Side-chain swaps in an antibody against the SATB2 CUTL domain

Our target is the CUTL domain of the human DNA-binding protein SATB2: KLEDLPAEQWNHATVRNALKELLKEMNQSTLAKECPLSQSMISSIVNSTYYANVSATKCQEFGRWYKKYKKIKV

Our starting binder is an antibody Fv, with a heavy-chain and a light-chain variable domain: VH: QVQLVQSGAEVKKPGASVKVSCKASGYTFTSYLMHWVRQAPGQGLEWMGYILPDDGDTKYHQNFKDRVTMTRDTSISTAYMELSRLRSDDTAVYYCARLGAGSDDPEDEAYWGQGTTVTVSS VL: DIVMSQSPSSLSASVGDRVTITCKSSQSVYHSDEGNNVLAWYQQKPGKSPKLLIYWASTRASGVPDRFSGSGSGTDFTLTISSLQPEDFATYYCQQLRSPITFGQGTKLEIK

Modelled complex:
Amino acid sequence: KLEDLPAEQWNHATVRNALKELLKEMNQSTLAKECPLSQSMISSIVNSTYYANVSATKCQEFGRWYKKYKKIKV
Amino acid sequence: QVQLVQSGAEVKKPGASVKVSCKASGYTFTSYLMHWVRQAPGQGLEWMGYILPDDGDTKYHQNFKDRVTMTRDTSISTAYMELSRLRSDDTAVYYCARLGAGSDDPEDEAYWGQGTTVTVSS
Amino acid sequence: DIVMSQSPSSLSASVGDRVTITCKSSQSVYHSDEGNNVLAWYQQKPGKSPKLLIYWASTRASGVPDRFSGSGSGTDFTLTISSLQPEDFATYYCQQLRSPITFGQGTKLEIK
């Protein structure tokens, strides 16, 4: 689903959705060690205290990471 | 290209409510934050809050959080801002805006609606 | 909230002049995850919505003339118009997006 999304189609909403799903499996501290976002950024995105859109570049970086992460878990 | 088209001007009495609409086109409405910003006559810009149309999640500036409600209808790509218990100092032009962090990507640029004038007078 | 202080509040200049407007923030607007200062400059003419000029402190938005440039980092930022044109008469605002969004109070540029 999200792991099938091409990197250039990742955006603020898809990053937020992926983070919320991953946080069902692990805490923010652990996730920050795994993904290309700091714990502070993860928290602010999921708790609606991030006042800008995540940039296209960062969204694509996260999307590439997410695909690799899901591949390992399969 | 990207367009944000707002509803027309409103004249209200103190104590009433106003609901301003903002119809988006030219991009995926659900993917990006939509902000509301107002400007009183002869004054600067004041941020009111945002909505993420994907899940409807909102964040309001504390000066407005008791009186503002931001909503959206994803089927018609339209965001709404409702301000209640209006007072004369709520007289302003209200803007919807997609505000980006900026980048080379057109999807990150800023886009503003044309503005909706709300006049509150007794 | 991060306070954005602009100077001057108003400015009168001639066509062809170099104009510099400053913006100081009460806290850093740098975002380490994004690797950028989340600072924009807008131009607003009477009766019109704001128009983006500069984002990330120094990157010119699409279609903005080369005479507009931005610089600075952290808390101190400038907008420069290298050769003022008649159509540059407007009010200019800086904006930060690092925290709850705030704008500078504006700089009104009048051309003589």
């Amino acid at each position: 689903k999200l792991e099938d999304l091409p990197a250039e189609q990742w955006n603020h909403a898809t990053v937020r959705n992926a983070l919320k799903e991953l946080l069902k499996e692990m805490n923010q501290s652990t996730l920050a060690k795994e993904c290309p976002l700091s714990q502070s950024m993860i928290s602010s995105i999921v708790n609606s205290t991030y006042y800008a859109n995540v940039s296209a570049t960062k969204c694509q970086e996260f999307g590439r990471w997410y695909k690799k992460y899901k591949k390992i878990k399969v | 290209q990207v367009q944000l088209v707002q509803s027309g001007a409103e004249v209200k009495k103190p104590g009433a409510s106003v609901k301003v609409s903002c119809k988006a086109s030219g991009y995926t409405f659900t993917s990006y934050l939509m902000h509301w910003v107002r400007q009183a006559p002869g004054q600067g810009l004041e941020w009111m809050g945002y909505i993420l149309p994907d899940d409807g999640d909102t964040k309001y500036h504390q000066n407005f959080k008791d009186r503002v409600t931001m909503t959206r209808d994803t089927s018609i790509s339209t965001a709404y801002m409702e301000l209640s218990r209006l007072r004369s100092d709520d007289t302003a032009v209200y803007y919807c805006a997609r505000l980006g962090a900026g980048s080379d990507d057109p999807e990150d640029e800023a886009y503003w609606g044309q503005g909706t004038t709300v006049t509150v007078s007794s | 909230d991060i306070v954005m202080s602009q100077s001057p509040s108003s400015l009168s200049a001639s066509v062809g002049d170099r104009v510099t407007i400053t913006c100081k923030s009460s806290q850093s607007v740098y975002h380490s995850d994004e690797g950028n200062n989340v600072l924009a400059w807008y131009q607003q003419k009477p009766g019109k919505s704001p128009k983006l000029l500069i984002y990330w402190a120094s990157t010119r938005a699409s279609g903005v003339p080369d005479r507009f440039s931005g610089s600075g980092s952290g808390t101190d930022f400038t907008l420069t118009i290298s050769s003022l044109q008649p159509e540059d008469f407007a009010t200019y605002y800086c904006q930060q997006l690092r925290s709850p969004i705030t704008f500078g109070q504006g700089t009104k540029l009048e051309i003589k």

The site centres on a target loop running from S48 to S55. Around it lie target N11, the helical residues H12, A13, R16, N17 and K20, and a patch that includes S38, M41, A56 and K58. Numbering is sequential along each chain, with no antibody scheme applied. Every structure and outcome here is computed, so treat them as plausible predictions that no measurement has checked. Each mutant is built on the best design so far, which we call the working design, and compared with it.

We begin with light-chain N36G and T59S, which together score level with the start. Neither position, in CDR-L1 and CDR-L2 respectively, keeps a contact with the target before or after. Elsewhere, heavy-chain A101 meets target N53 and S55, while heavy-chain D55 loses its salt bridge to target K20. The start remains our working design.

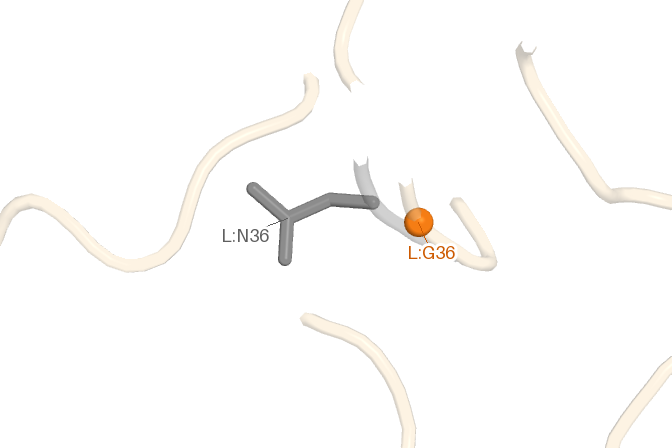
Light-chain N36G is shown with the old residue in gray and the new in orange; target residues are blue in these close-ups, but none is near enough here. These views use one predicted model apiece and draw its polar contacts as dashes; the text counts only contacts that most of the models share.

Heavy-chain K59F ranks worse. This CDR-H2 lysine lies against target Y51, and phenylalanine keeps that contact while also reaching target T49. However, heavy-chain H35 loses its hydrogen bond to the backbone of target Y51, suggesting that the rigid ring disturbs how the central loop sits.

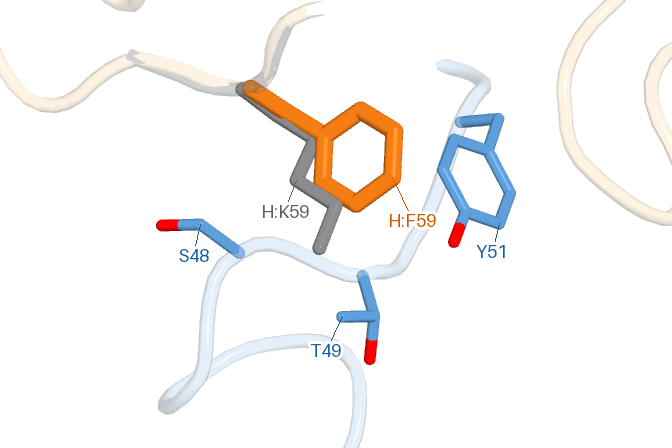
Heavy-chain K59F is shown beside target S48, T49 and Y51.

With heavy-chain S31H and D108K, predicted binding is about the same. In CDR-H1, histidine preserves the serine's hydrogen bond to target N11 and its backbone bond to target A13. In CDR-H3, lysine still touches target A56 but lacks the aspartate's bond to that backbone. Even a charge reversal seems tolerated in this pairing, though we keep neither swap.

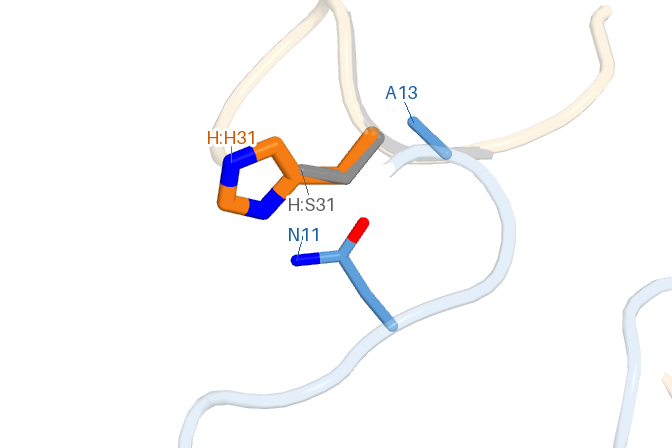
Heavy-chain S31H appears with target N11 and A13.

Next comes heavy-chain G100S with light-chain E34L, and predicted affinity is far lower. The CDR-L1 glutamate hydrogen-bonds to target Y50 and to both the side chain and backbone of target S55. Leucine cannot make those bonds and only grazes target Y50. Heavy-chain position 100, in CDR-H3, has marginal contact either way. The lost polar bonds are a plausible cause, but the pair does not separate the two swaps.

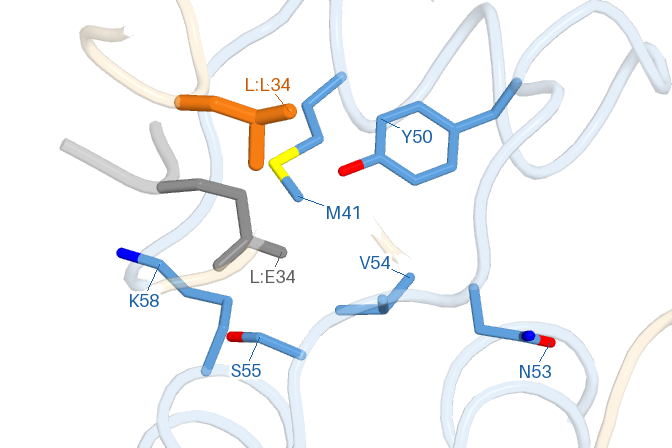
Light-chain E34L is drawn among target residues including Y50, S55 and K58.

Heavy-chain T58A with E107D scores below the working design. The CDR-H2 threonine just brushes target S48, and alanine gives up that touch. Position 107 in CDR-H3 has no lasting contact with either acid in place. Some packing shifts elsewhere, but the contacts offer no clear explanation.

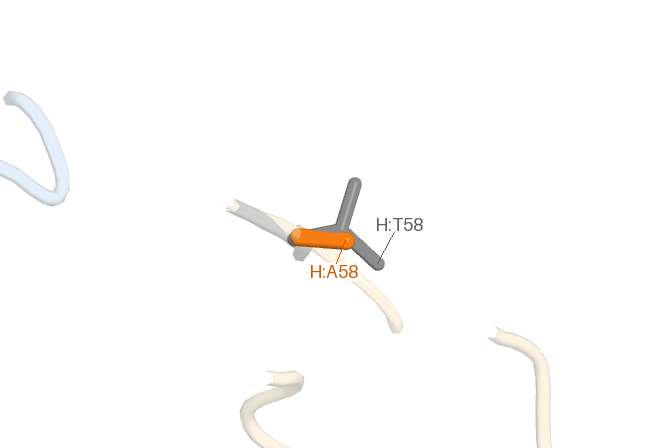
Heavy-chain T58A is shown with no target residue close enough to draw.

Light-chain T59S on its own ranks better and gives us a new working design. The swap removes a methyl group in CDR-L2, and neither residue holds on to the target, so the contacts do not explain the gain. Light-chain N36G may have masked the benefit in our first mutant.

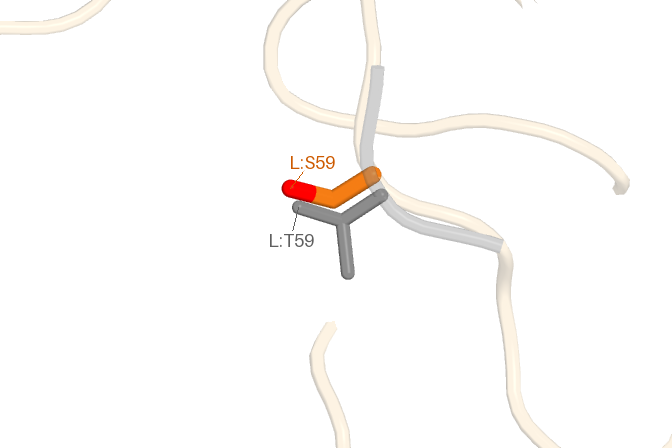
Light-chain T59S is shown, with the target too distant to appear.

Combining light-chain H31V and P100E leaves the ranking essentially unchanged. In CDR-L1, histidine touches target M41 and Y50, whereas the smaller valine reaches only Y50. In CDR-L3, glutamate rests against target Y51 as proline does. Light-chain E34 also loses its hydrogen bond to target Y50, hinting that this particular bond is dispensable. Both swaps are set aside.

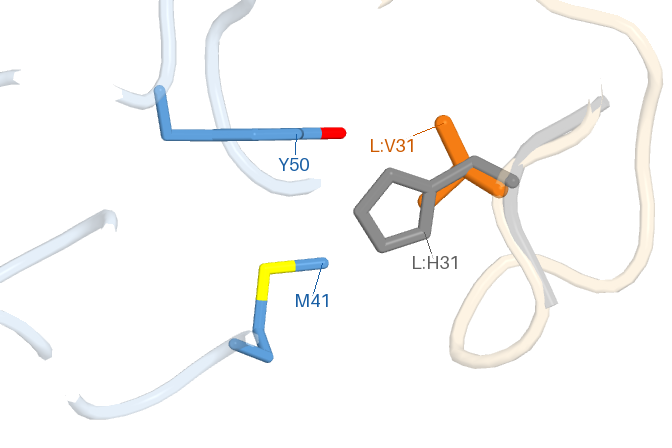
Light-chain H31V sits next to target M41 and Y50.

Heavy-chain E109Q makes little difference to predicted affinity and is not kept. It removes a CDR-H3 charge where neither side chain engages the target. A few contacts rearrange, including a new backbone bond between heavy-chain G100 and target N53, without a net benefit.

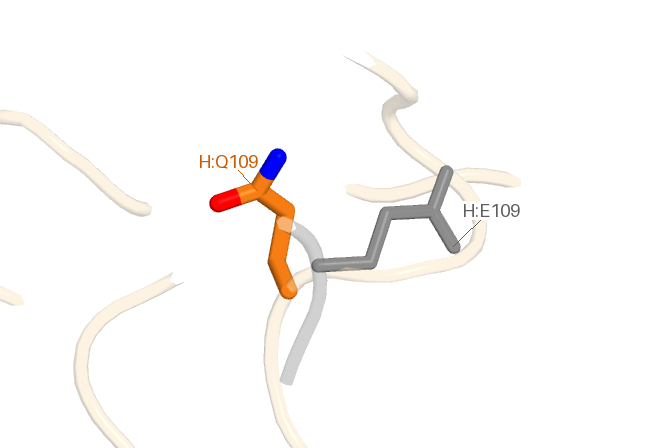
Heavy-chain E109Q appears with no target residue in drawing range.

With heavy-chain D54Y, predicted binding is weaker. The CDR-H2 aspartate touches target A13 and hydrogen-bonds to target N17. Tyrosine does both and adds packing against N17, so its own contacts do not explain the drop. The cost may be indirect: heavy-chain D55 loses its salt bridge to target K20, and heavy-chain L99 loses its backbone hydrogen bond to target N53.

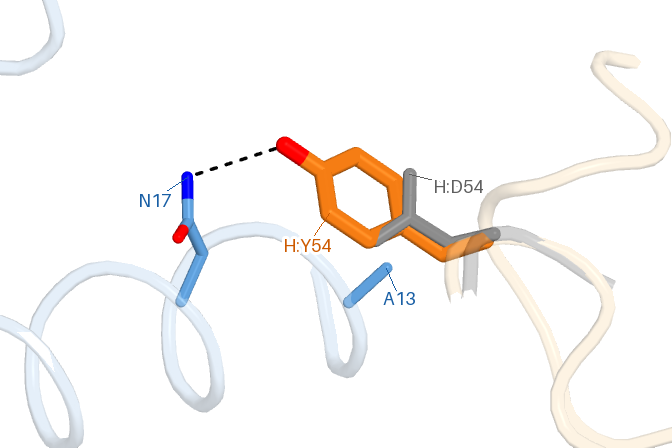
Heavy-chain D54Y is shown facing target A13 and N17.

Heavy-chain D57E scores on a par with the working design, which stays as it is. This CDR-H2 aspartate lies against target R16, forms a salt bridge with it, and hydrogen-bonds to target S48. The longer glutamate keeps the packing and the hydrogen bond without the bridge, so that exact ion pairing appears optional.

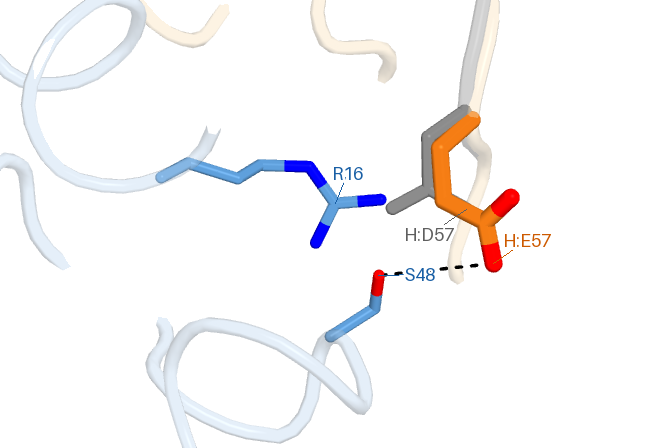
Heavy-chain D57E is drawn with target R16 and S48.

The heavy-chain D54G mutant is less likely to bind, by the model. With no side chain, glycine gives up the aspartate's contact with target A13 and its bond to target N17, and heavy-chain D55 again lets go of target K20. A reasonable reading is that CDR-H2 needs a side chain here to hold the helix.

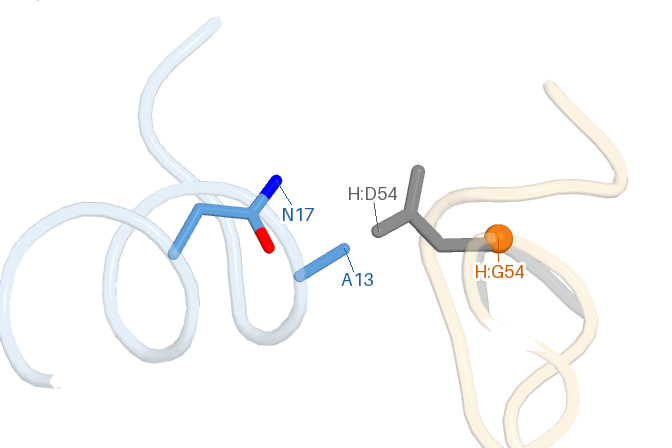
Heavy-chain D54G appears beside target A13 and N17.

Now take heavy-chain S31G together with D54Y, a pair that scores slightly above the working design. Glycine gives up the serine's contacts with target N11, but its backbone bonds to target H12 as well as A13. Tyrosine meets target A13 and N17 as it did alone, and the bridge to target K20 is again lost. Since D54Y alone ranks worse, glycine appears to compensate, perhaps by letting CDR-H1 settle closer to the start of the helix. We carry both swaps forward.

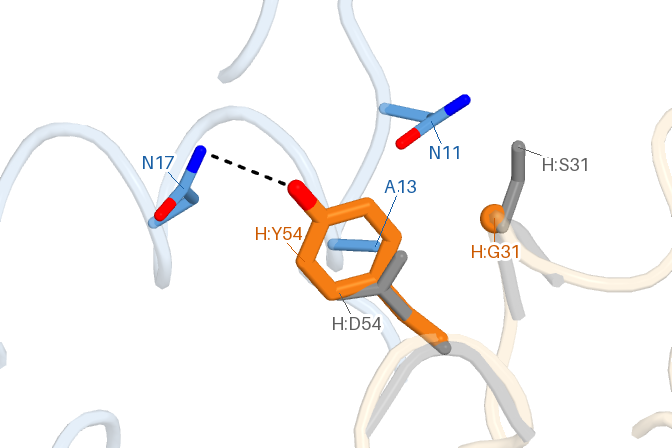
Heavy-chain S31G and D54Y are shown with target N11, A13 and N17.

For heavy-chain Y50L with R98H, predicted affinity is lower. The CDR-H2 tyrosine lies against target S48 and Y51 and hydrogen-bonds to the S48 backbone. Leucine, shorter and without a hydroxyl, retains only the Y51 contact. Position 98 in CDR-H3 merely skims target N53 with either residue. That makes the missing tyrosine the likelier cause, although this mutant cannot prove it.

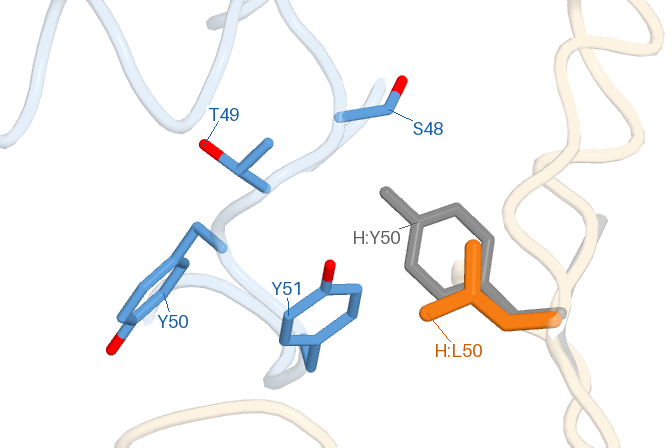
Heavy-chain Y50L is set against target S48, T49, Y50 and Y51.

Heavy-chain D57W with A101S ranks far worse. Tryptophan still hydrogen-bonds to target S48, but both the salt bridge and the packing with target R16 disappear. In CDR-H3, serine keeps the alanine's contact with target S55 and adds target N53. Given that glutamate is tolerated at position 57, the trouble may be a bulky, neutral ring replacing an acid beside the arginine, though the serine could contribute.

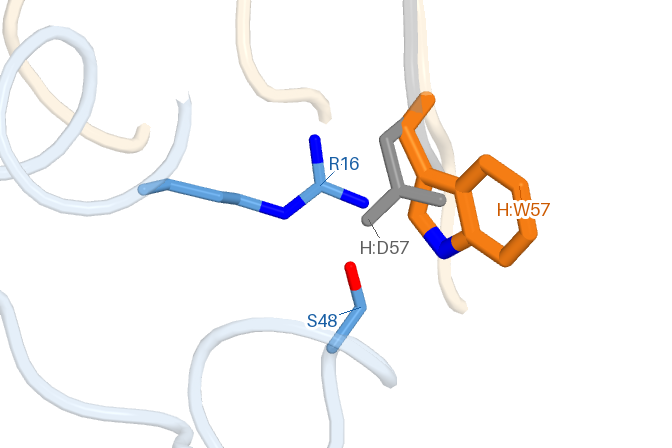
Heavy-chain D57W is shown alongside target R16 and S48.

Heavy-chain G31D with light-chain E34Y scores far below the working design. Beforehand, the glycine bonds to the backbone of target H12 and A13, and the glutamate bonds to target S55. The mutant cannot be placed reliably on the target, so we have no new contacts to compare. Either larger side chain might crowd a close polar fit, but that is conjecture.

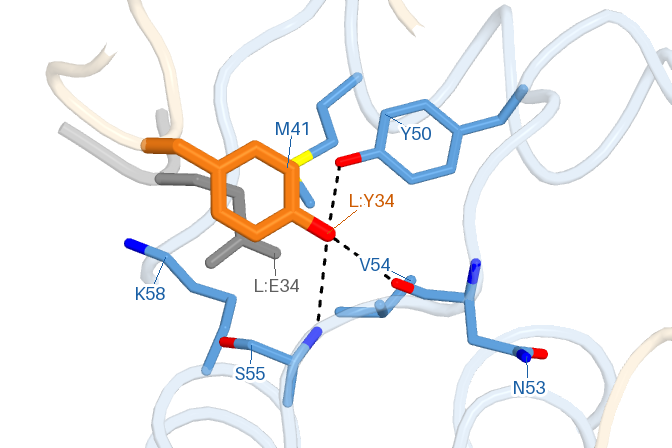
Light-chain E34Y is drawn with target residues including M41, Y50 and S55.

With heavy-chain S103G and light-chain V38F, predicted binding is stronger, and both swaps join the working design. The CDR-L1 valine has no lasting contact with the target, whereas phenylalanine reaches target Y50 and A52. Heavy-chain position 103, in CDR-H3, stays out of steady contact. The ring plausibly fills open space beside the central loop, though glycine could also help by changing the shape of CDR-H3.

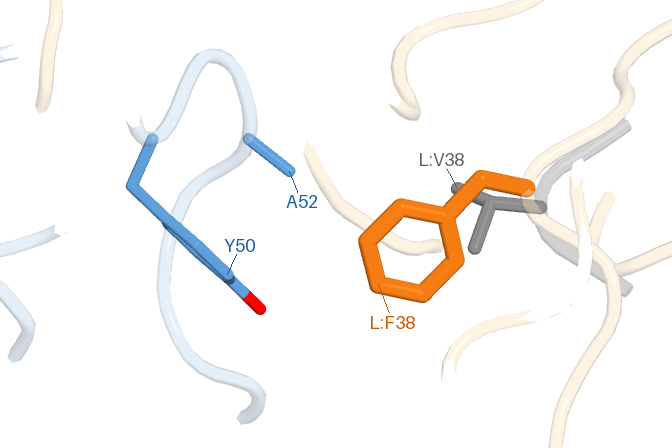
Light-chain V38F appears next to target Y50 and A52.

Heavy-chain Y50E ranks worse. Like leucine earlier, glutamate touches target Y51 but loses the tyrosine's packing and backbone hydrogen bond at target S48. Heavy-chain L33 and H35 also lose their hold on target Y51. This time the swap stands alone, supporting the idea that the position needs tyrosine's combination of ring, reach and hydroxyl.

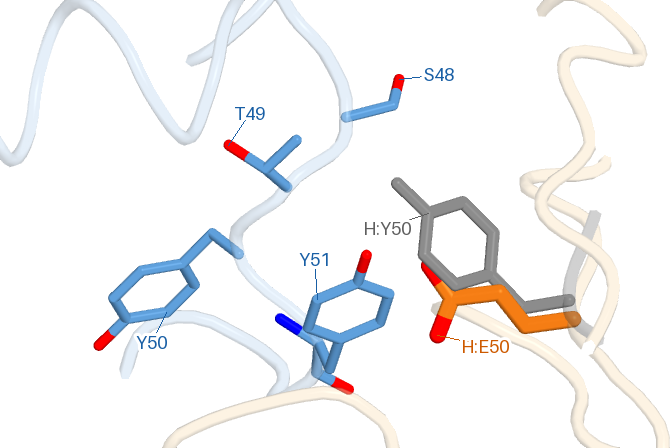
Heavy-chain Y50E is shown with the target stretch from S48 to Y51.

The heavy-chain G100L mutant is about as likely to bind, by the model, so we keep the glycine. That glycine only grazes target N53, and leucine makes similarly faint contact with target A52 and N53. There seems to be room for a larger side chain, but little for it to grip.

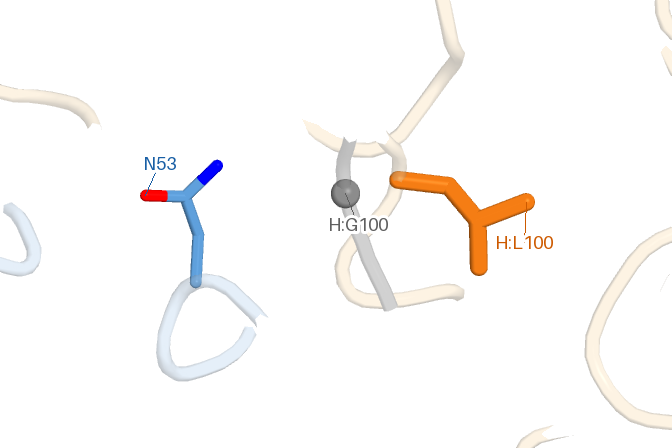
Heavy-chain G100L is drawn near target N53.

Heavy-chain D55E with light-chain E34S lowers predicted affinity. In CDR-H2, the aspartate forms a salt bridge with target R16, and the longer glutamate reaches target K20 too. In CDR-L1, the short serine loses all of the glutamate's bonding and packing with target S55. That loss may outweigh the added bridge, although heavy-chain L52 and Y54 also lose packing on the target helix, so either swap could be responsible.

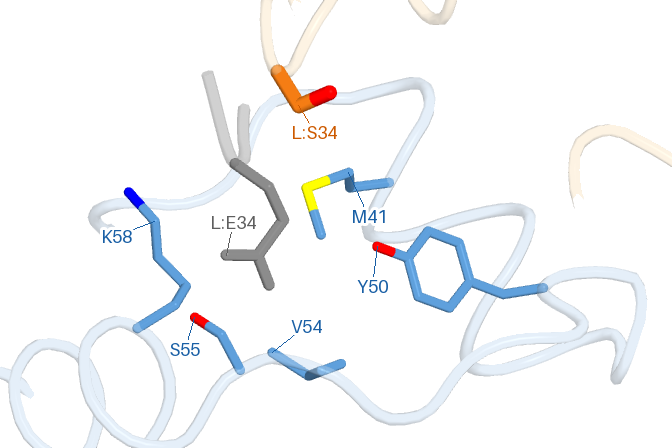
Light-chain E34S is shown among target residues including Y50, V54 and S55.

The best design overall carries heavy-chain S31G, D54Y and S103G with light-chain V38F and T59S. It ranks far better than the start, and its interface is predicted with confidence.

Here is its sequence: VH: QVQLVQSGAEVKKPGASVKVSCKASGYTFTGYLMHWVRQAPGQGLEWMGYILPYDGDTKYHQNFKDRVTMTRDTSISTAYMELSRLRSDDTAVYYCARLGAGGDDPEDEAYWGQGTTVTVSS VL: DIVMSQSPSSLSASVGDRVTITCKSSQSVYHSDEGNNFLAWYQQKPGKSPKLLIYWASSRASGVPDRFSGSGSGTDFTLTISSLQPEDFATYYCQQLRSPITFGQGTKLEIK

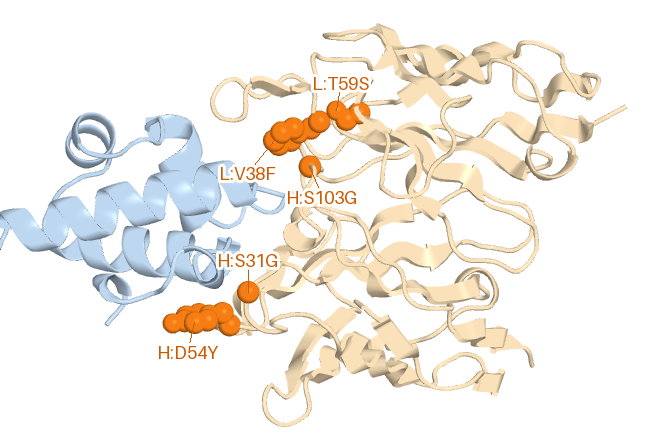
The whole final complex shows the target in pale blue and the binder in pale orange, with side chains that differ from the start as orange spheres.

So what does this target want from a binder? Around its central loop, the predictions favor aromatic packing combined with hydrogen bonds. Keep tyrosine at heavy-chain position 50, against target S48 and Y51. Phenylalanine at light-chain position 38, tested together with heavy-chain S103G, extends the packing to target Y50 and A52. Heavy-chain L33, H35, W47 and L99 also hold this loop, though no swap tests them.

Along the helix, the predictions favor an acid at heavy-chain position 57, beside target R16, and a side chain at heavy-chain position 54 that can bond to target N17. Tyrosine there is favored only with glycine at heavy-chain position 31, and only slightly. At target S55, they favor keeping light-chain E34: every mutant replacing it ranks worse, although each carries a second swap. Away from the contacts, they prefer serine at light-chain position 59, for reasons that remain unclear.

The predictions argue against phenylalanine at heavy-chain position 59, glycine at heavy-chain position 54, and trading the acids that face target R16 and S55 for bulky, neutral side chains. An added contact is no guarantee of stronger predicted binding, so always check what the rest of the interface gives up for it.